# A nanobody against a BrnT family toxin

The target was a BrnT family toxin from Alphaproteobacteria, the toxic partner in a toxin–antitoxin pair. Its site comprised a helix near the N-terminus, a β-strand, and neighbouring loops and helices.

Target sequence: MTESLTHLFAGISEFGWNPPKRESNLIDHKIDFAHVRQIFDGYIFVRRSDRHGEIRYQIFGYLEGREVAVACTIRGTFCHIISARRARKDERRKYYDRL

Starting nanobody: EVQLVESGGGLVQPGGSLRLSCAASGFTFSSTDAIHWVRRAPGKGEELVAFIILGDGITYYADSVKGRFTISADISKNTAYLQMNSLRVEDTAVYYCARSYYEEIGSSLLIARRHWGQGTLVTVSS

Co-folded model of the target and the binder:
Amino acid sequence: MTESLTHLFAGISEFGWNPPKRESNLIDHKIDFAHVRQIFDGYIFVRRSDRHGEIRYQIFGYLEGREVAVACTIRGTFCHIISARRARKDERRKYYDRL
Amino acid sequence: EVQLVESGGGLVQPGGSLRLSCAASGFTFSSTDAIHWVRRAPGKGEELVAFIILGDGITYYADSVKGRFTISADISKNTAYLQMNSLRVEDTAVYYCARSYYEEIGSSLLIARRHWGQGTLVTVSS
């Protein structure tokens, strides 16, 4: 199944995650998966980032005063959040260059 | 400055039809835009109903409305529409339109801030 990134991301309406991973991500990175959907209210930049035969996406956006990088998979309208962290310096520069 | 204004909601009997409009002001719809219709029923979360990508006309419909609802846009009138046929009681909700800018750059995607309308109430009741 091949869809454009625009079609795929325009269709996202639900978010989910592995609950233990949400907890460890909050401890390790101070970013709560439950708040990640807020980045879609601002400017985001997306790249496909396949891993071990799995189609994944990296989403760069702005969350609660910080530039963040979110790894996810998407099935239909469902976005499964894998990890969320502060964007690295080179990623932040690319994000702002795109604005 | 940027506004989306929904209209066309109201009370209708099951099996009836309504056409919702979403008029934009403060900006002009273009090929880089996508327009969404989202609904919120009492006591429920948001449900994506339909979207249209203006550049290529690709549409999406939720399974719950497929075959009954049609999304369209008229760029020259700066307006998007949702034609709702064969309405059911479970279609009762406040319907919102939303606009997002999407730009594919090589293998990457930029998504600009989404703008929302105020909503229009659709009540399906006998």

Nothing was measured: all structures and effects on binding were predicted by a model. Numbering runs sequentially along each chain, without an antibody scheme. Each round altered the parent, the best design up to that point.

## CDR3 between helix and strand

Round 1 tried Y102V, and predicted binding dropped. In the parent, Tyr102 of CDR3 lay against Thr6, Phe9 and Ala10 of the target helix. The variant could not be placed reliably, but valine was probably too short to cover the same surface.

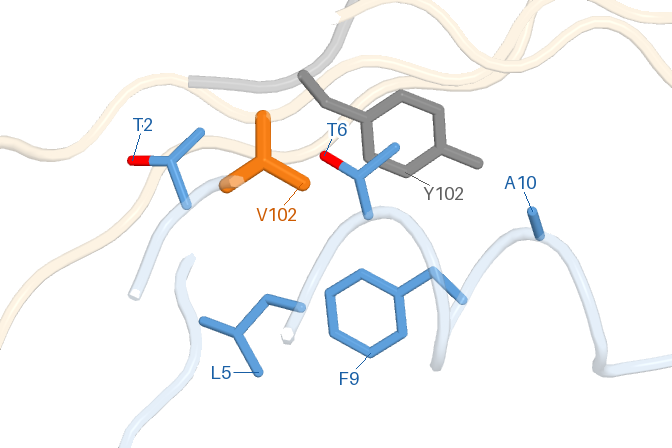
Y102V near target Thr6, Phe9 and Ala10, with the old side chain gray, the new one orange and target residues blue. These views use one predicted model apiece and draw its polar contacts as dashes; the description keeps to bonds found in a majority of the models.

Round 2 examined S108D, which enhanced modelled binding and was carried forward. Ser108 of CDR3 had rested on Phe45 of the target strand. Aspartate kept that contact and added a salt bridge to target Arg47, so complementary charge was the likely benefit.

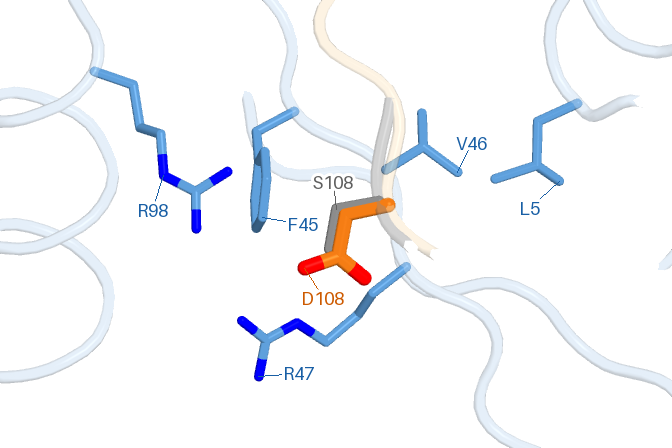
S108D beside target Phe45, Arg47 and Arg98.

Once D108F was made in round 3, the binder was expected to grip more loosely than the parent. Phenylalanine leaned on target Arg47, and binder Leu110 took over the contact with target Phe45. This packing apparently could not repay the lost salt bridge, and aspartate stayed.

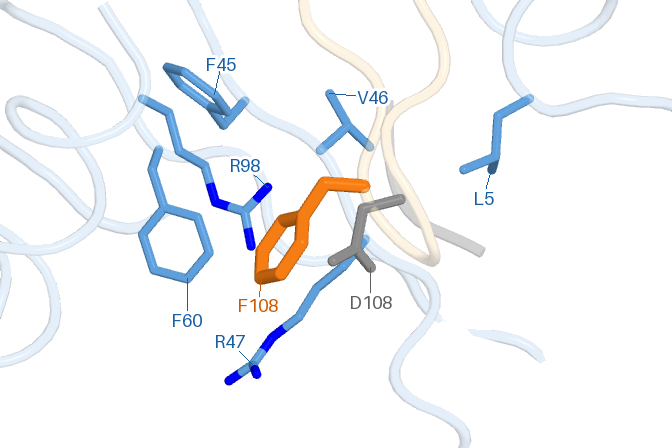
D108F beside target Phe45, Arg47 and Phe60.

Round 4 combined Y102F, D108G and L109A, and was predicted to underperform the parent by far. The set removed a hydroxyl, the bridging charge and most of a leucine side chain that had touched target Leu5, Thr6 and Phe9. No dependable pose emerged, and the loss could not be assigned to one replacement.

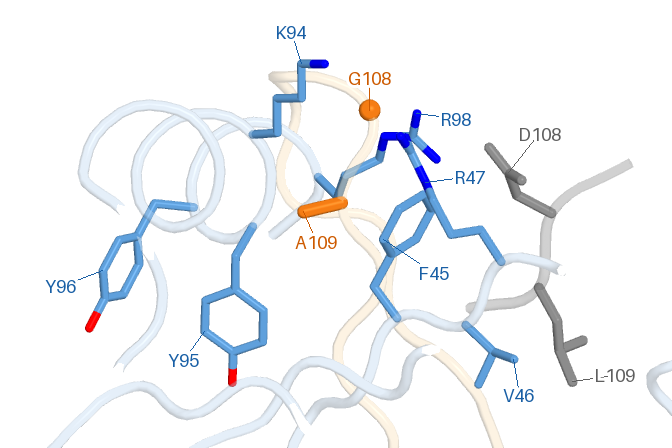
L109A and D108G laid onto the parent's pose, with target Phe45, Arg47, Lys94 and Arg98.

Round 5 tried A112S; computed binding rose sharply, and the variant became the parent. Alanine and serine at this CDR3 position both sat against Tyr43, in the target loop preceding the strand. The contacts did not explain so large a gain from an added hydroxyl.

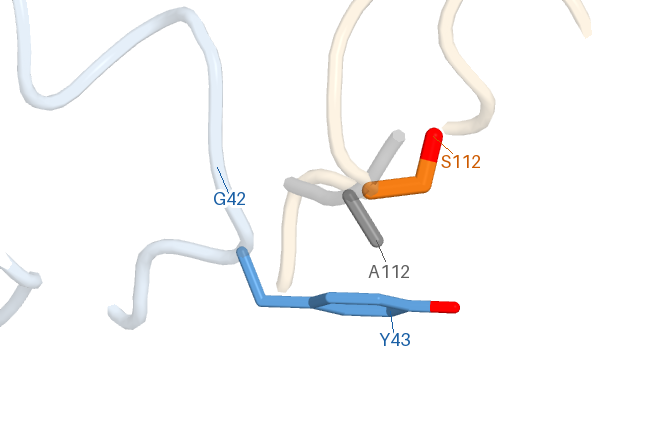
A112S beside target Gly42 and Tyr43.

Round 6 examined Y101S with E104I. Predicted binding was enhanced, and both were kept. Binder Tyr101 had only grazed target Tyr43, and serine made no lasting contact. Binder Glu104 had hydrogen-bonded to target Ser4 and Thr6, whereas isoleucine brushed Leu5 and Thr6. Binder Leu110 replaced Ser112 against target Tyr43, and binder Leu109 left target Thr6. Exposed hydrogen bonds may have been worth little in competition with water, but neither replacement could be credited alone.

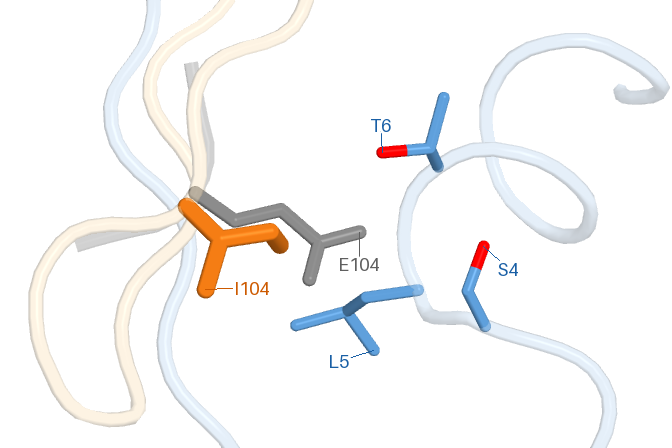
E104I beside target Ser4, Leu5 and Thr6.

## The strand pairing and the helix face

With I111L in round 7, the modelled grip was looser than the parent's. Binder Ile111 had paired its backbone with target Ile44 while its side chain met Phe9 and Ile44. Leucine preserved the pairing but exchanged target Phe9 for Phe40. That shift, or leucine's weaker preference for an extended backbone, may have been the cost.

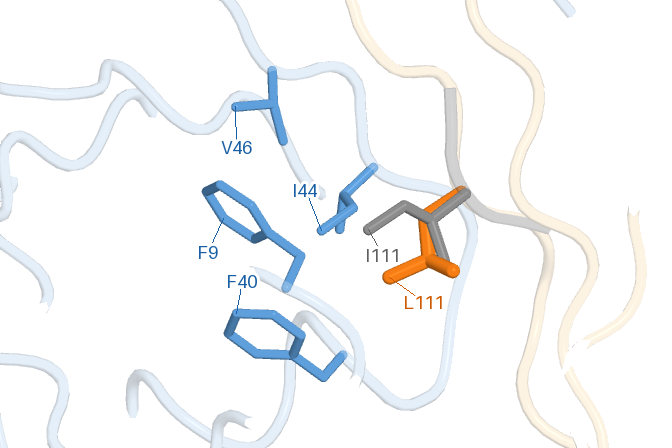
I111L among target Phe9, Phe40, Ile44 and Val46.

In round 8, F51E fell far below the parent in the predictions. Phe51 of CDR2 had covered target Ala10 and Gly11. Glutamate reached only Ala10, binder His36 lost its packing and hydrogen bond there, and framework Leu48 left target Gly11. A charge seemed poorly suited to this flat, uncharged patch.

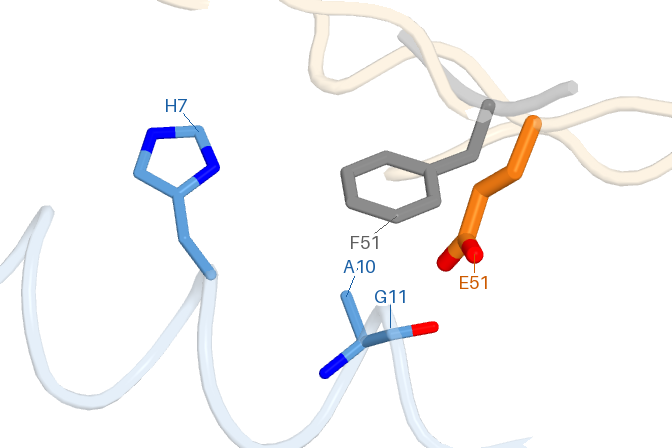
F51E beside target His7, Ala10 and Gly11.

Round 9 tried L109A alone, and predicted binding dropped steeply. Alanine retained the backbone hydrogen bond to target Val46 and contact with Leu5, but no longer reached Phe9. Binder Tyr102 also lost that ring, and binder Asp108 lost its salt bridge, by then made with target Arg98. Backbone pairing appeared insufficient without nonpolar bulk beside it.

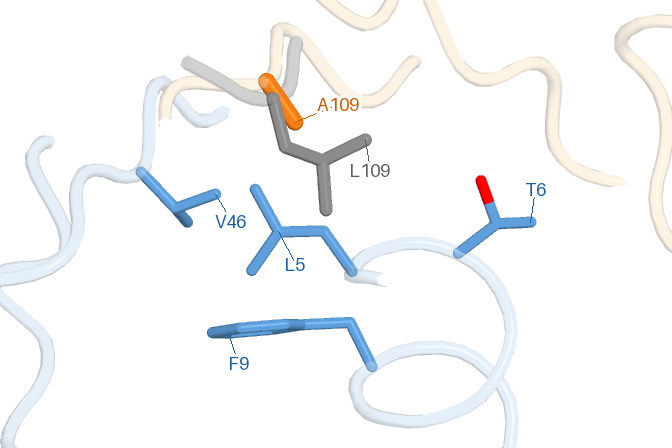
L109A among target Leu5, Thr6, Phe9 and Val46.

Round 10 examined I111P, which greatly diminished modelled binding. The variant's placement was uncertain, but proline lacks an amide hydrogen and constrains the chain, so it probably disrupted the backbone pairing with target Ile44.

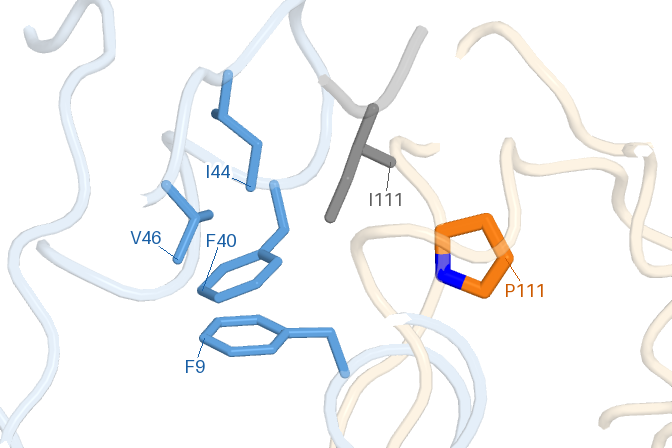
I111P laid onto the parent's pose, with target Phe9, Phe40 and Ile44.

Once Y102T and E103R were made in round 11, the expected grip was far looser. Threonine touched target Thr6 but gave up Phe9 and Ala10, while binder Asp108 and Leu109 lost target Phe45 and Phe9, respectively. Binder position 103 had no stable contact before or after. The missing ring was therefore the likelier cause, although the charge reversal could have contributed.

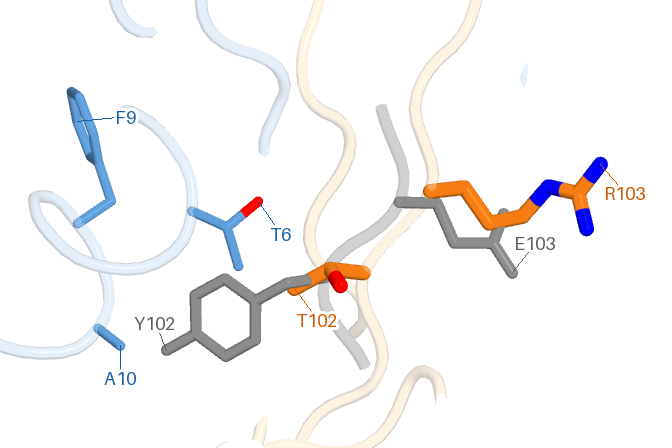
Y102T and E103R with target Thr6, Phe9 and Ala10.

In round 12, Y102H was computed to underperform the parent. Histidine held target Thr6 and Ala10 but missed Phe9, and added packing by binder Ile104 and Leu109 did not compensate. The smaller, more polar ring seemed a poorer cover for the helix.

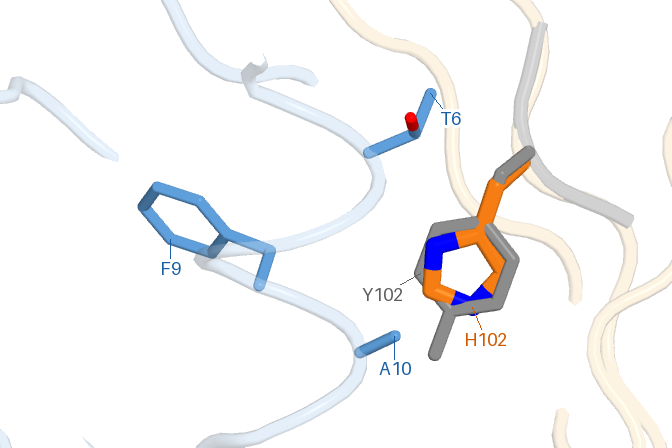
Y102H against target Thr6, Phe9 and Ala10.

## CDR2 and the flanks of the strand

Round 13 tried I58Y, D108E and I111R together; predicted binding rose, and all three were carried forward. Tyr58 of CDR2 lay on target His7, as isoleucine had. Binder Glu108 shifted its packing from target Phae45 to Arg47 and formed salt bridges with Lys94 as well as Arg98. Binder Arg111 kept the pairing with target Ile44, traded Phe9 for Phe40, and hydrogen-bonded to the backbone of Phe40 and Gly42. The longer side chains plausibly helped by reaching new polar partners, though this round did not separate their effects.

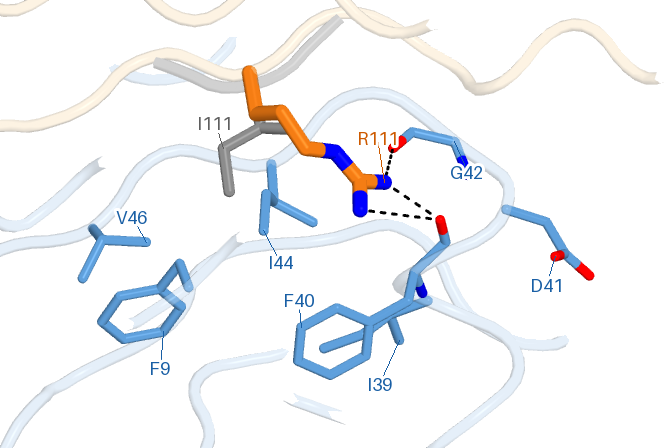
I111R among target Phe9, Phe40, Gly42 and Ile44.

Round 14 examined the reversal E108D, and modelled binding was greatly diminished. Aspartate had served in earlier parents, yet here no trustworthy pose was obtained. In this background, glutamate's extra methylene may have been needed to reach target Lys94 and Arg98.

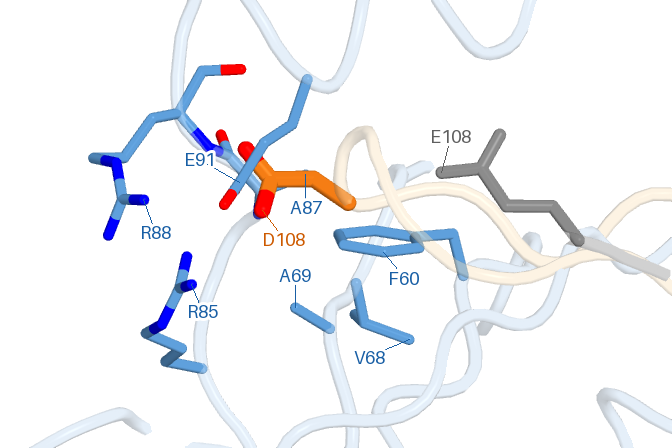
E108D laid onto the parent's pose, with target Phe60, Arg85, Arg88 and Glu91.

With I53V in round 15, the binder was expected to grip about as tightly as the parent, which was retained. Ile53 of CDR2 had touched target Thr6, and valine touched both Thr6 and His7. Either branched nonpolar residue seemed adequate.

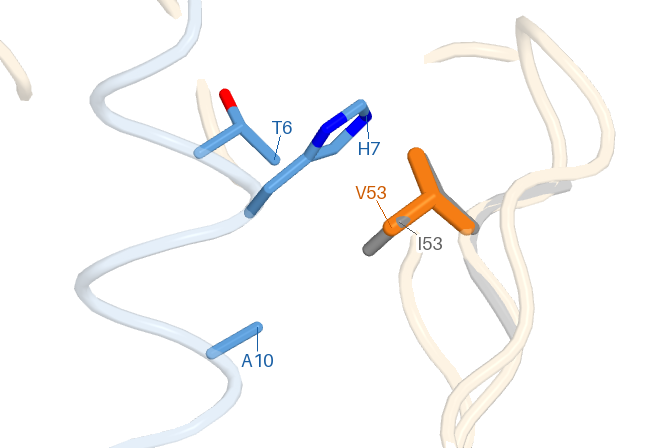
I53V beside target Thr6, His7 and Ala10.

Round 16 paired Y58S with Y102T and fell far short of the parent in predicted binding. Both small side chains merely skimmed the helix, serine at target His7 and threonine at Thr6. The pose shifted, and losses included the hydrogen bond from binder Asp56 to target His7 and the packing of binder His36 on target Ala10. The rings may together have steadied the binder on the helix.

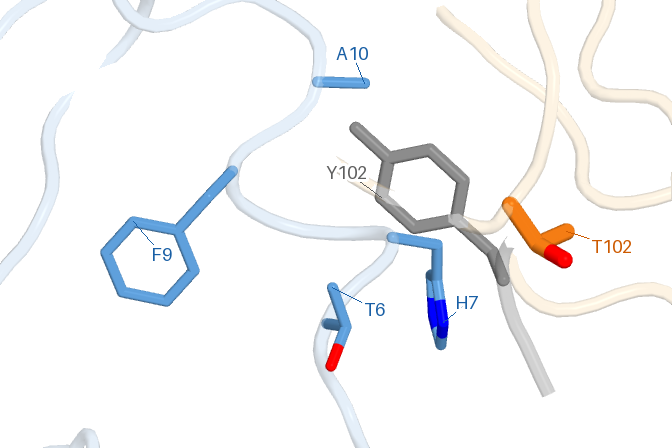
Y102T beside target Thr6, His7, Phe9 and Ala10.

Round 17 tried S112I, and computed binding dropped sharply. Serine had lightly contacted target Gly42 and Tyr43, while isoleucine grazed only Tyr43. These faint contacts explained little, but serine's advantage over both alanine and isoleucine suggested a preference for a small polar residue.

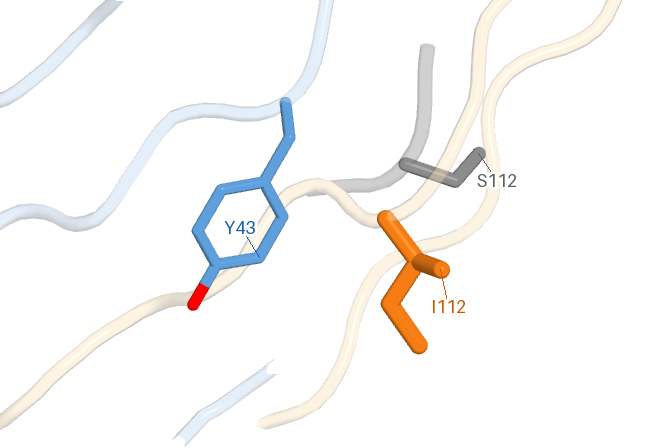
S112I beside target Tyr43.

Round 18 examined Y58F with R111H, which diminished predicted binding. Phenylalanine still rested on target His7. Histidine preserved the packing and strand pairing, along with the hydrogen bond to target Gly42, but lost the one to Phe40. Binder Trp116 gained a hydrogen bond to target Asp41. Histidine's shorter reach was a plausible cause, though the missing tyrosine hydroxyl could not be excluded.

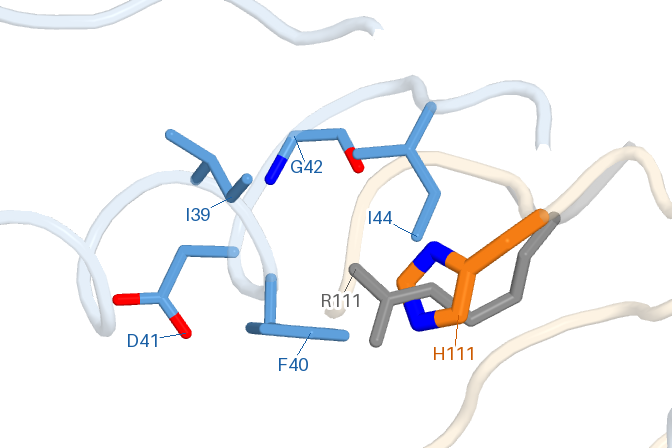
R111H beside target Phe40, Asp41, Gly42 and Ile44.

Once F51V, I53S and Y58L were made in round 19, the modelled grip was far looser than the parent's. All three shrank CDR2 side chains that had covered target Thr6, His7, Ala10 and Gly11. Too little surface probably remained against the helix, but the variant could not be positioned with confidence.

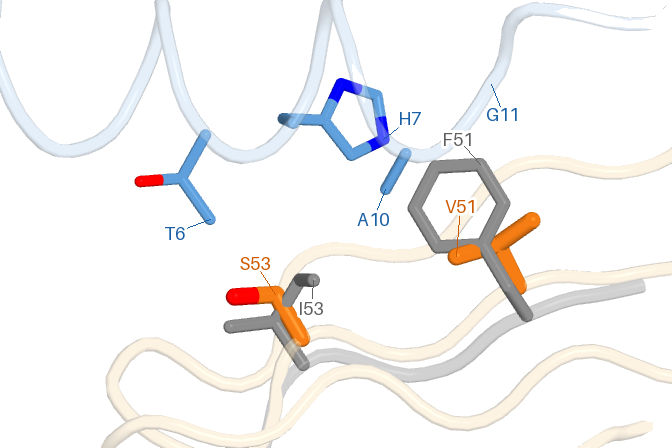
F51V and I53S with target Thr6, His7, Ala10 and Gly11.

## The whole interface

The best design came from round 13 and carried I58Y, Y101S, E104I, S108E, I111R and A112S relative to the start. It was predicted to bind far better than the starting nanobody, through a confidently modelled interface.

Final nanobody: EVQLVESGGGLVQPGGSLRLSCAASGFTFSSTDAIHWVRRAPGKGEELVAFIILGDGYTYYADSVKGRFTISADISKNTAYLQMNSLRVEDTAVYYCARSSYEIIGSELLRSRRHWGQGTLVTVSS

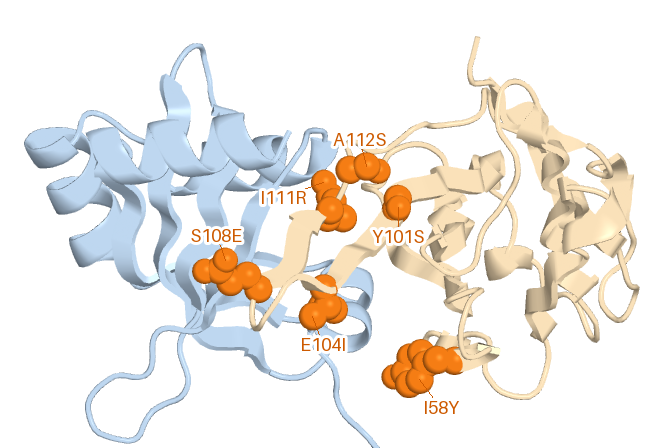
The final complex, with the target pale blue, the binder pale orange and side chains differing from the start as orange spheres.

The predictions favored a binder whose CDR3 backbone paired with target Val46 and Ile44 through positions 109 and 111. Position 109 needed leucine's nonpolar bulk. At 111, isoleucine served and the best design had arginine reaching the target's loop backbone, whereas leucine and especially proline fared worse. Binder position 108 favored an acid facing the target's basic residues, specifically glutamate in the final setting, and position 112 favored serine.

Against the target helix, the predictions favored large aromatic rings at binder Phe51 and Tyr102. Binder position 53 accepted isoleucine or valine, while Tyr58, Ser101 and Ile104 were supported only in combinations. The changes to avoid were a negative charge over target Ala10 and Gly11, smaller side chains at binder positions 102 and 109, and hydrophobic bulk at 108 or 112.